Researcher: The site on this Hyphomicrobiales phosphotransferase mixes greasy helical side chains with polar groups and loop backbone. How does a minibinder cover the first without leaving the others short of hydrogen bonds?

The target sequence is: MPRESGHFHDGQLSAAAALLRRFHDATASLVQDVDSGTEVICHNDWGPPNAVFIDGLPTGIIDFDTIVPGLRLWDLGYSAFAWLDLGNPDYTGDEQIRRLFVFAKGYGSKQCSAAAIATYAIARQTALAVSGKTRGNADIAAWAESAAIWTVLNVTERLAPTGYGLIARV

The starting binder is: MTLEEAKEKFAEKAKEIIKKGSKKITPENREKFYKEVKEIANLLEKMMDRYSKLLPEDIAAAIYNMLGDKVNEKMEELAEKYSQ

The predicted pose of the binder on its target:
């Protein structure tokens, strides 16, 4: 089950985002001339199970089995999905938007706005749903798809409405 | 799946739903049904503008397919609504 138990408070969210920022900044020079579509080494699985917690705060990153060159936002999207538990219906959209801004501020890049991070979270949730279908893991596929739809309706549509909420209500 | 393939899949399913639905909707609701179906299809396209601009084509295609399925479901719901 990719979903982690427990609610992470603002200090934990901010620290998790800051750790990822440091990892990205430390690896940026390794990919600078490799591909036009890369900025950093992505951890690609940054979430609570891969954090070292000391006194309740994430202080270290482990498990680099899935690292890949890529965009900061590609990694941030997955990380926001994992750390905020985007898709969990026990949260309101307003609370998750608030927590998303905490996470974005903790990362601290002007190019990685809360809205951009949420868009990439949906991309990562959708990719996970596709992967789950391909691997025959129906539970993961359904969970990830549900999380993506929840995030569209409750986060990105609230931040910048286009009309999807009208589709869901009617 | 390419973005074009996702769009073709959505369009083909939508045509099927509209054809089947038009046979059972009441005459007084027919124009309303077609109008609302067109509106939600246009909203899908408008919404996808965000994702296609920010994301690689294969990811945007996957999102289109996912949202397109939900819009197709809504079209079926509209057909049932207006068959009463």
């Amino acid at each position: 089950m990719p979903r982690e138990s427990g609610h992470f408070h603002d200090g934990q969210l901010s620290a998790a985002a800051a750790l990822l920022r440091r990892f990205h900044d430390a690896t940026a020079s390794l990919v600078q001339d490799v591909d036009s579509g890369t900025e950093v080494i992505c951890h690609n699985d940054w979430g609570p199970p891969n954090a070292v917690f000391i006194d309740g705060l994430p202080t270290g990153i482990i498990d680099f089995d899935t690292i890949v060159p890529g965009l900061r936002l590609w990694d941030l999207g997955y990380s926001a999905f994992a750390w905020l538990d985007l898709g969990n219906p026990d949260y309101t959209g307003d609370e998750q938007i608030r927590r998303l801004f905490v996470f974005a501020k903790g990362y601290g890049s002007k190019q990685c706005s809360a809205a951009a991070i949420a868009t990439y979270a949906i991309a990562r949730q959708t990719a996970l749903a596709v992967s789950g279908k391909t691997r025959g893991n129906a539970d993961i596929a359904a969970w990830a798809e549900s999380a993506a739809i929840w995030t569209v309706l409750n986060v990105t549509e609230r931040l910048a409405p286009t009309g999807y909420g009208l589709i869901a209500r009617v | 799946m390419t973005l074009e393939e996702a769009k073709e899949k959505f369009a083909e399913k939508a045509k099927e739903i509209i054809k089947k639905g038009s046979k059972k909707i009441t005459p007084e609701n027919r124009e309303k049904f077609y109008k609302e179906v067109k509106e939600i299809a246009n909203l899908l396209e408008k919404m996808m503008d965000r994702y296609s601009k920010l994301l690689p084509e294969d990811i945007a295609a996957a999102i289109y397919n996912m949202l397109g399925d939900k819009v197709n479901e809504k079209m079926e719901e509209l057909a049932e609504k207006y068959s009463q």

Modeller: Every structure and binding effect here comes from computation, not experiment. The binder meets the target through its second and third helices and the loop between them. Residues numbered above 100 are the target's, and the rest are the binder's unless I say otherwise. Each design is compared with the parent sequence, the best so far.

Researcher: Tyr51 packs against Thr119 and hydrogen-bonds to Thr156, Leu55 lies against Thr119, Tyr120 and Ala123, and Leu67 grazes Ile149. Could Y51D, L55I and L67F weaken the interaction?

Modeller: Yes, they likely weaken it greatly, and no reliable pose emerges. Aspartate has neither tyrosine's ring nor its reach, which may matter, though the three edits share the blame.

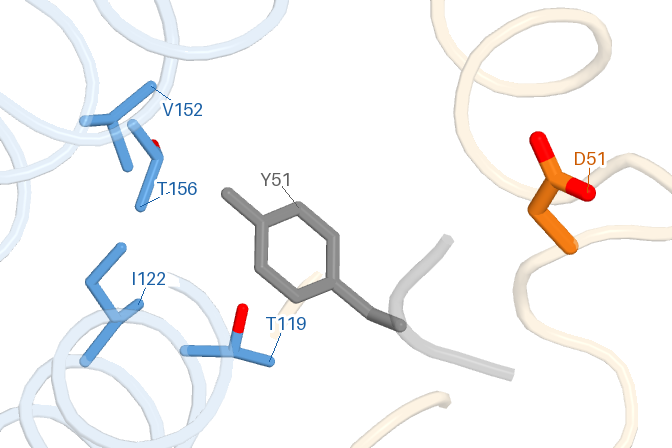
Y51D overlaid on the parent pose near Thr119 and Thr156, with the old side chain gray, the new one orange and target residues blue. Throughout, dashed lines are the polar contacts of just the one model drawn; only those that persist from model to model count as bonds in the text.

Researcher: Leu54 packs on Thr119, and its backbone hydrogen-bonds to Tyr120. Do L54E and, beside it, L55Q undermine what the parent sequence does well?

Modeller: Yes, severely, in the prediction. The binder finds no dependable placement, perhaps because both leucines covering this patch turn polar at once.

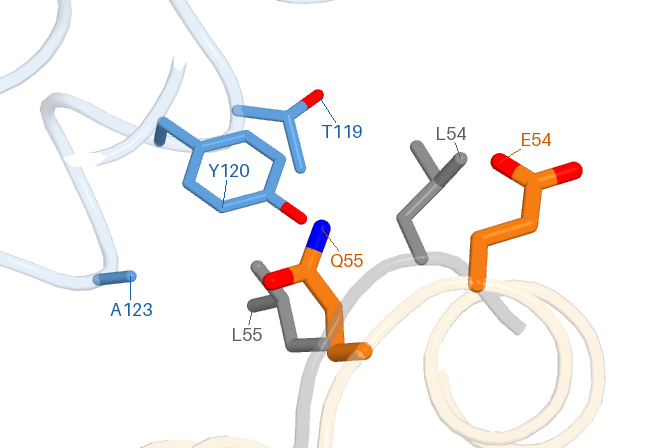
L54E and L55Q overlaid on the parent pose beside Thr119, Tyr120 and Ala123.

Researcher: Met47 rests on Val152, while Glu77 has no steady target contact. Would M47S and E77Y compromise the binder's hold?

Modeller: Unlikely; the predicted hold stays about the same. Ser47 hydrogen-bonds to Glu157, Tyr77 finds no partner, and Leu43 loses contact with Gly163. The new bond may offset the lost packing. The parent sequence stays.

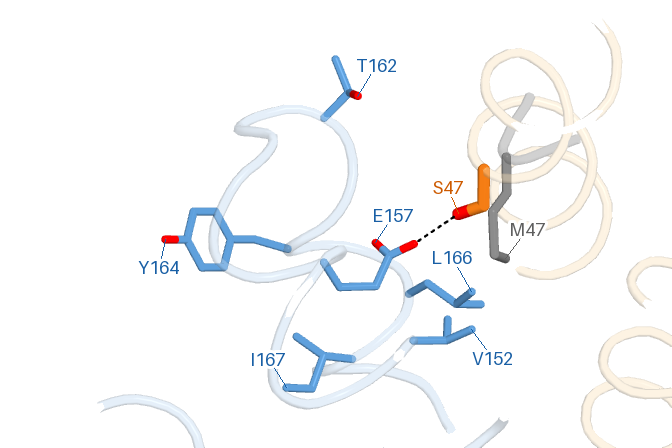
M47S with Val152 and Glu157.

Researcher: Leu55 covers the Thr119 patch, and Val71 makes no lasting target contact. Would L55Y and V71I be worth keeping?

Modeller: No, predicted binding declines. Tyr55 hydrogen-bonds to the Thr119 backbone and packs on Thr119 and Ala123, but no longer on Tyr120. Ile71 and the Leu67 backbone reach Tyr164, and Ile59 gains Ala127. Those gains leave the decline hard to explain, though the ring may fit less well than leucine.

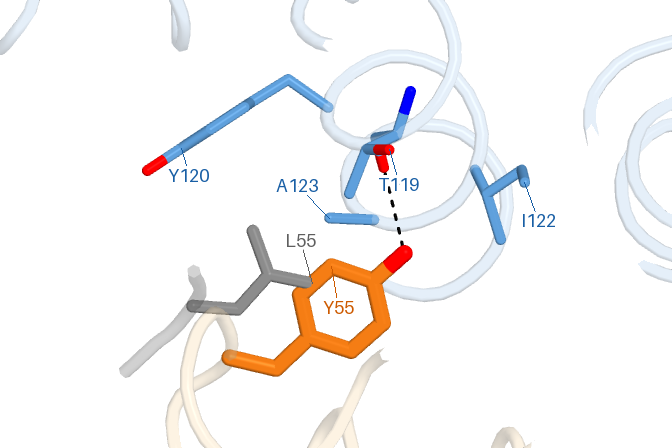
L55Y among Thr119, Tyr120 and Ala123.

Researcher: Arg50 hydrogen-bonds to the Ala160 backbone, Ile63 packs on Ile122 and Thr126, and Leu67 just brushes Ile149. Do R50V, I63V and L67Y give the target a stronger partner?

Modeller: No, a far weaker one is predicted, without a trustworthy pose. Valine cannot supply arginine's side-chain hydrogen bond, and shrinking position 63 while enlarging 67 may also spoil the fit.

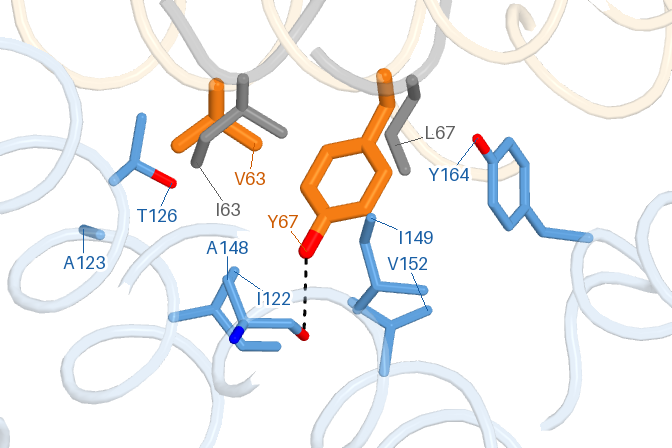
I63V and L67Y near Ile122, Thr126 and Ile149.

Researcher: Ile59 sits on Ala123, Arg50 binds the loop backbone, and Glu77 is free of the target. Suppose I say R50M, I59F and E77Q would impair recognition. True?

Modeller: True, modelled recognition suffers badly and the pose is uncertain. Methionine lacks arginine's hydrogen-bond donors, and phenylalanine may be too bulky against the target helix.

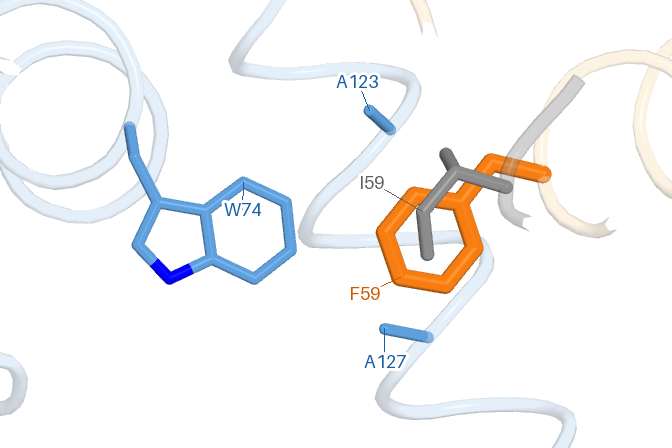
I59F near the target's Trp74, Ala123 and Ala127.

Researcher: Met47, Ile59 and Ile63 pack on Val152, Ala123 and the Ile122–Thr126 pair, respectively. Could M47F, I59Y and I63H weaken the interaction?

Modeller: Yes, a large loss is expected, with no convincing complex. Three rigid rings replace aliphatic chains and plausibly crowd the interface.

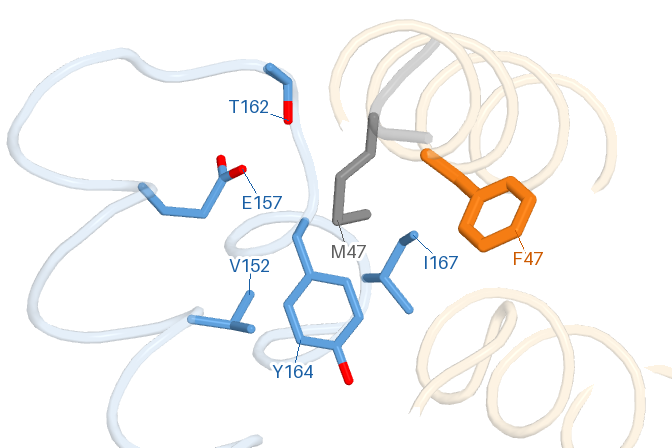
M47F overlaid on the parent pose near Val152, Glu157 and Tyr164.

Researcher: Ala62 only skims Thr126 and Val130. Does A62Q, with R50Y at the Ala160 contact and L55I at the Thr119 patch, undermine the parent sequence?

Modeller: Yes, predicted binding falls. Tyr50 packs on Ala160 and Pro161 without the hydrogen bond, Ile55 keeps only Tyr120, and Leu43 leaves Gly163. Gln62 reaches Val130, apparently too little to compensate.

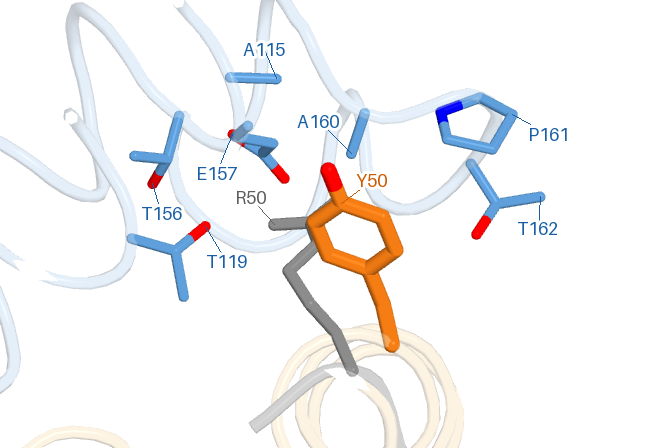
R50Y beside Thr156, Ala160 and Pro161.

Researcher: Lys70 packs on Ile149, whereas Ile25 and Asn65 have no steady target partners. Would I25M, N65D and K70R compromise the hold?

Modeller: Yes, the modelled hold loosens. Arg70 lies on Val170 instead of Ile149, Leu43 loses Gly163, and Met25 and Asp65 stay unengaged. The lost packing could be responsible, but indirect effects are possible too.

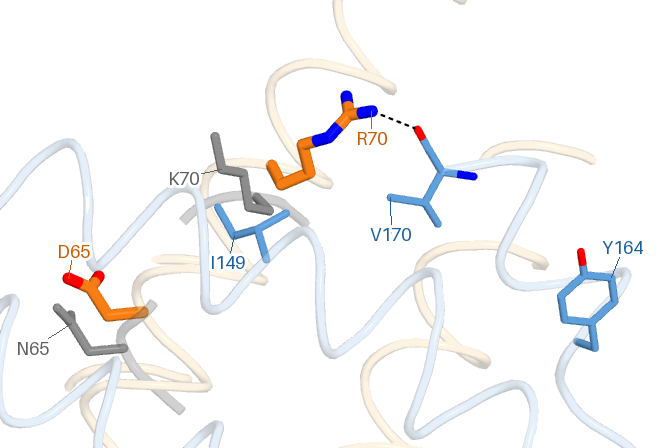
K70R and N65D with Ile149, Tyr164 and Val170.

Researcher: Leu43 packs on Gly163, Arg50 bonds to Ala160, and Leu55 covers Thr119, Tyr120 and Ala123. Would L43W, R50I and L55Y be worth adopting?

Modeller: No, predicted binding drops steeply, leaving no credible pose. Arginine's donors disappear again and Tyr55 has already appeared in a poorer design, so tryptophan cannot be judged alone.

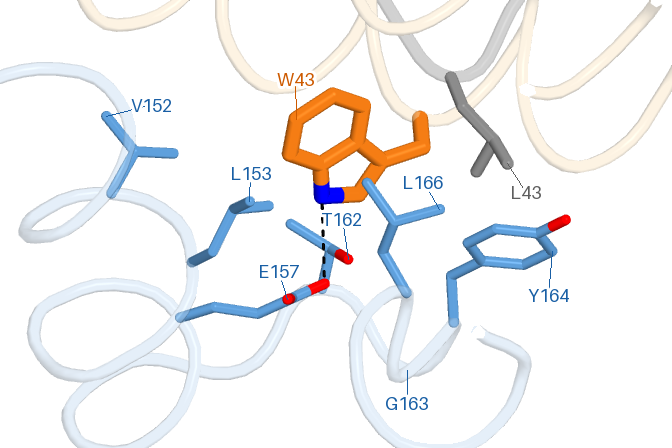
L43W near Leu153, Gly163 and Tyr164.

Researcher: Leu54 contacts Thr119 and Tyr120, Ala60 has no steady target contact, and Ile63 meets Ile122 and Thr126. Do L54F, A60V and I63L make a stronger partner?

Modeller: Yes, a much stronger one in the prediction, and this becomes the parent sequence. Phe54 keeps the backbone bond to Tyr120, Leu63 packs on Ile122, and Val60 stays off the target. Ile59 gains Thr126 and Ala127, while Met66 loses Ala148 and Ile149. The third helix may seat better, but no single edit can be credited.

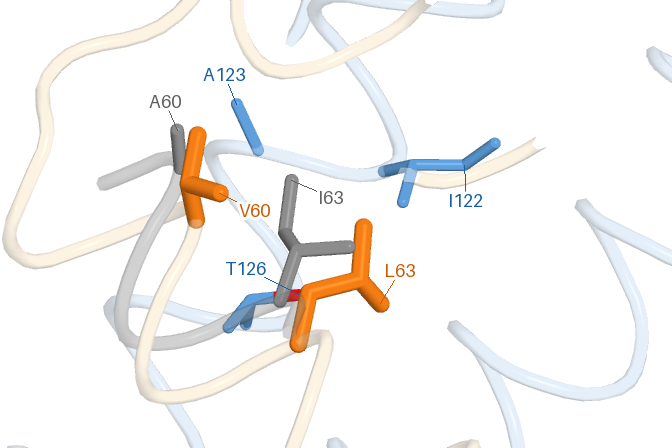
I63L and A60V near Ile122, Ala123 and Thr126.

Researcher: Phe54 has that backbone bond, and Leu55 still covers its patch. F54V and L55D would impair recognition: true?

Modeller: Not true; predicted recognition improves, and both edits carry forward. Val54 packs on Tyr120, while Asp55 merely grazes the target's Trp74. Arg50 gains a hydrogen bond to Thr156 as Tyr51 loses its own. The contacts don't readily explain the gain, but leucine at 55 is evidently dispensable in this setting.

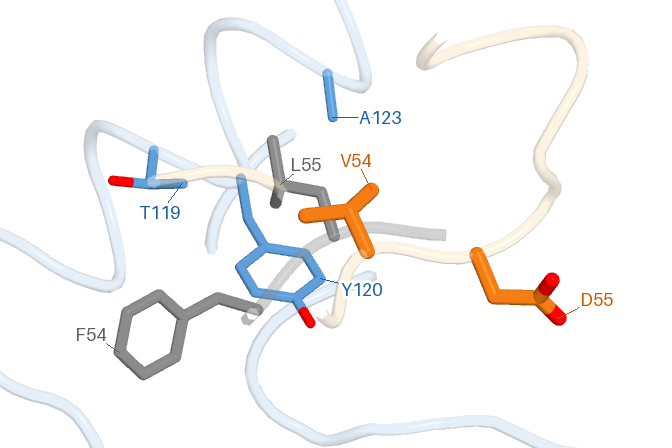
F54V and L55D near Thr119, Tyr120 and Ala123, with the old binder overlaid on the new pose.

Researcher: Lys53 brushes Tyr120, Ile59 spans Ala123, Thr126, Ala127 and Val130, and Met66 packs on Glu145. Could K53E, I59M and M66F weaken the interaction?

Modeller: Yes, probably by a lot, and no pose is well supported. Isoleucine's compact, branched shape may suit that shallow surface better than methionine, though the charge reversal or new ring could also contribute.

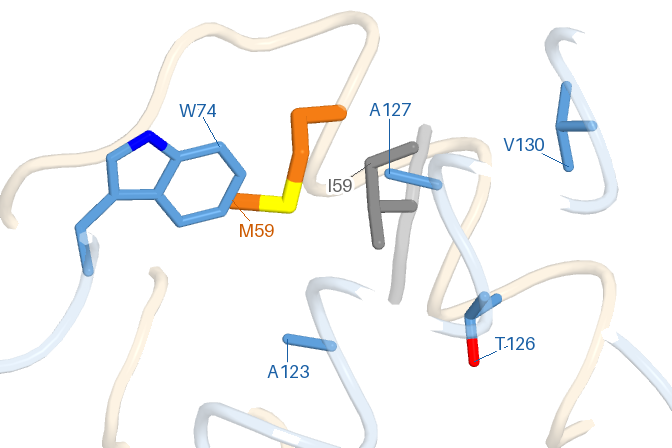
I59M with Ala123, Thr126, Ala127 and Val130.

Researcher: Ile40 packs on Ile167, Leu43 on Gly163 and Tyr164, and Asp55 hardly reaches the target's Trp74. Do I40L, L43F and D55L undermine the parent sequence?

Modeller: No, they are predicted to build on it, giving a new parent sequence. Leu40 touches Leu166 and Ile167, Phe43 packs on Leu153, Glu157, Thr162 and Ile167, and Leu55 regains its original patch. Glu39, Asn42 and Lys46 now meet Tyr164, which Met47 leaves. Val54's packing on Tyr120 and Arg50's bond to Thr156 also go. Broader nonpolar coverage plausibly outweighs those losses.

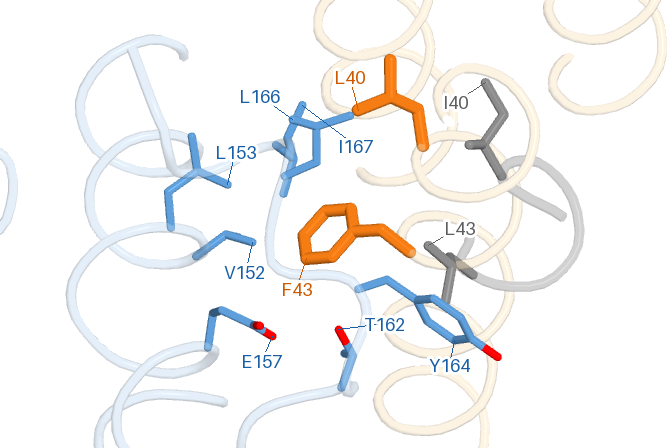
L43F and I40L among Leu153, Glu157, Thr162, Leu166 and Ile167.

Researcher: Tyr51 now packs on Thr119, Ile122 and Val152 and bonds to Thr156. Val54's backbone bonds to Tyr120, and Leu55 is back on its patch. Would Y51R, V54I and L55Q compromise the hold?

Modeller: Yes, the expected hold is far poorer, with no settled pose. Arginine would put a charge where the ring meets nonpolar groups, a likely cost, although it is not tested alone.

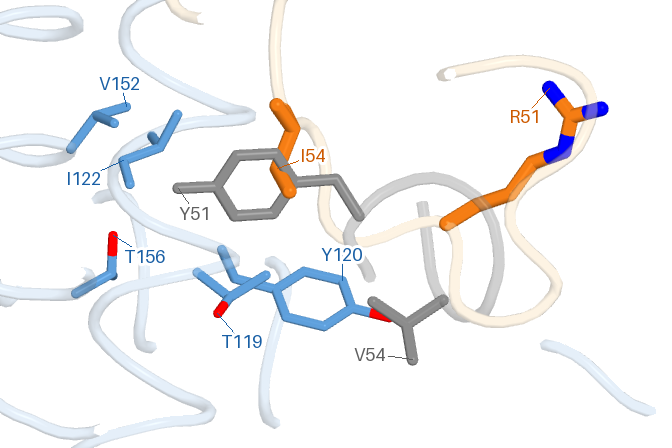
Y51R and V54I overlaid on the parent pose near Tyr120, Ile122, Val152 and Thr156.

Researcher: Which design is best overall, and what does this target want?

Modeller: The best carries I40L, L43F, L54V, A60V and I63L. Its predicted binding is far better than the start's, and its interface is modelled with confidence.

Its sequence is: MTLEEAKEKFAEKAKEIIKKGSKKITPENREKFYKEVKELANFLEKMMDRYSKVLPEDIVAALYNMLGDKVNEKMEELAEKYSQ

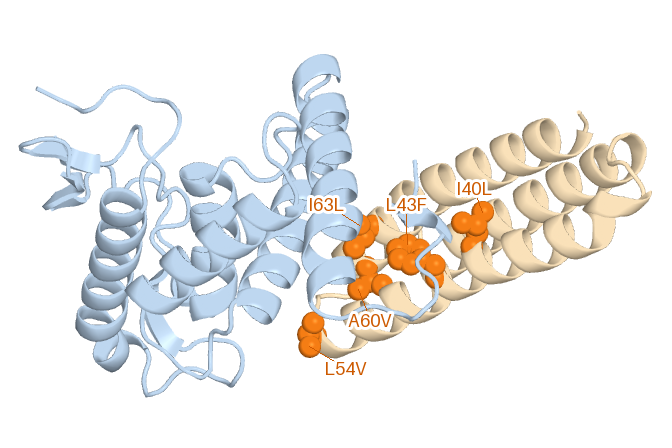
The final complex, with the target pale blue, the binder pale orange and side chains that differ from the start as orange spheres.

Modeller: The predictions favor aliphatic side chains along the target helix from Thr119 to Ala127, especially Ile59, with Leu63 beside it. Leu55 fits there too, although aspartate is tolerated alongside Val54, and position 54 holds Tyr120 through its backbone. Tyr51 supplies both a packing ring and a hydrogen bond to Thr156, while Arg50 offers donors to the Ala160 and Pro161 backbone. Leu40 and Phe43 cover the nonpolar surface around Leu153, Leu166 and Ile167, with Glu39 and Lys46 bonding to nearby backbone.

They disfavor a charge at 51, losing arginine at 50, and rings or methionine at 59. Since those edits always come with others, these are warnings drawn from combinations, not isolated effects.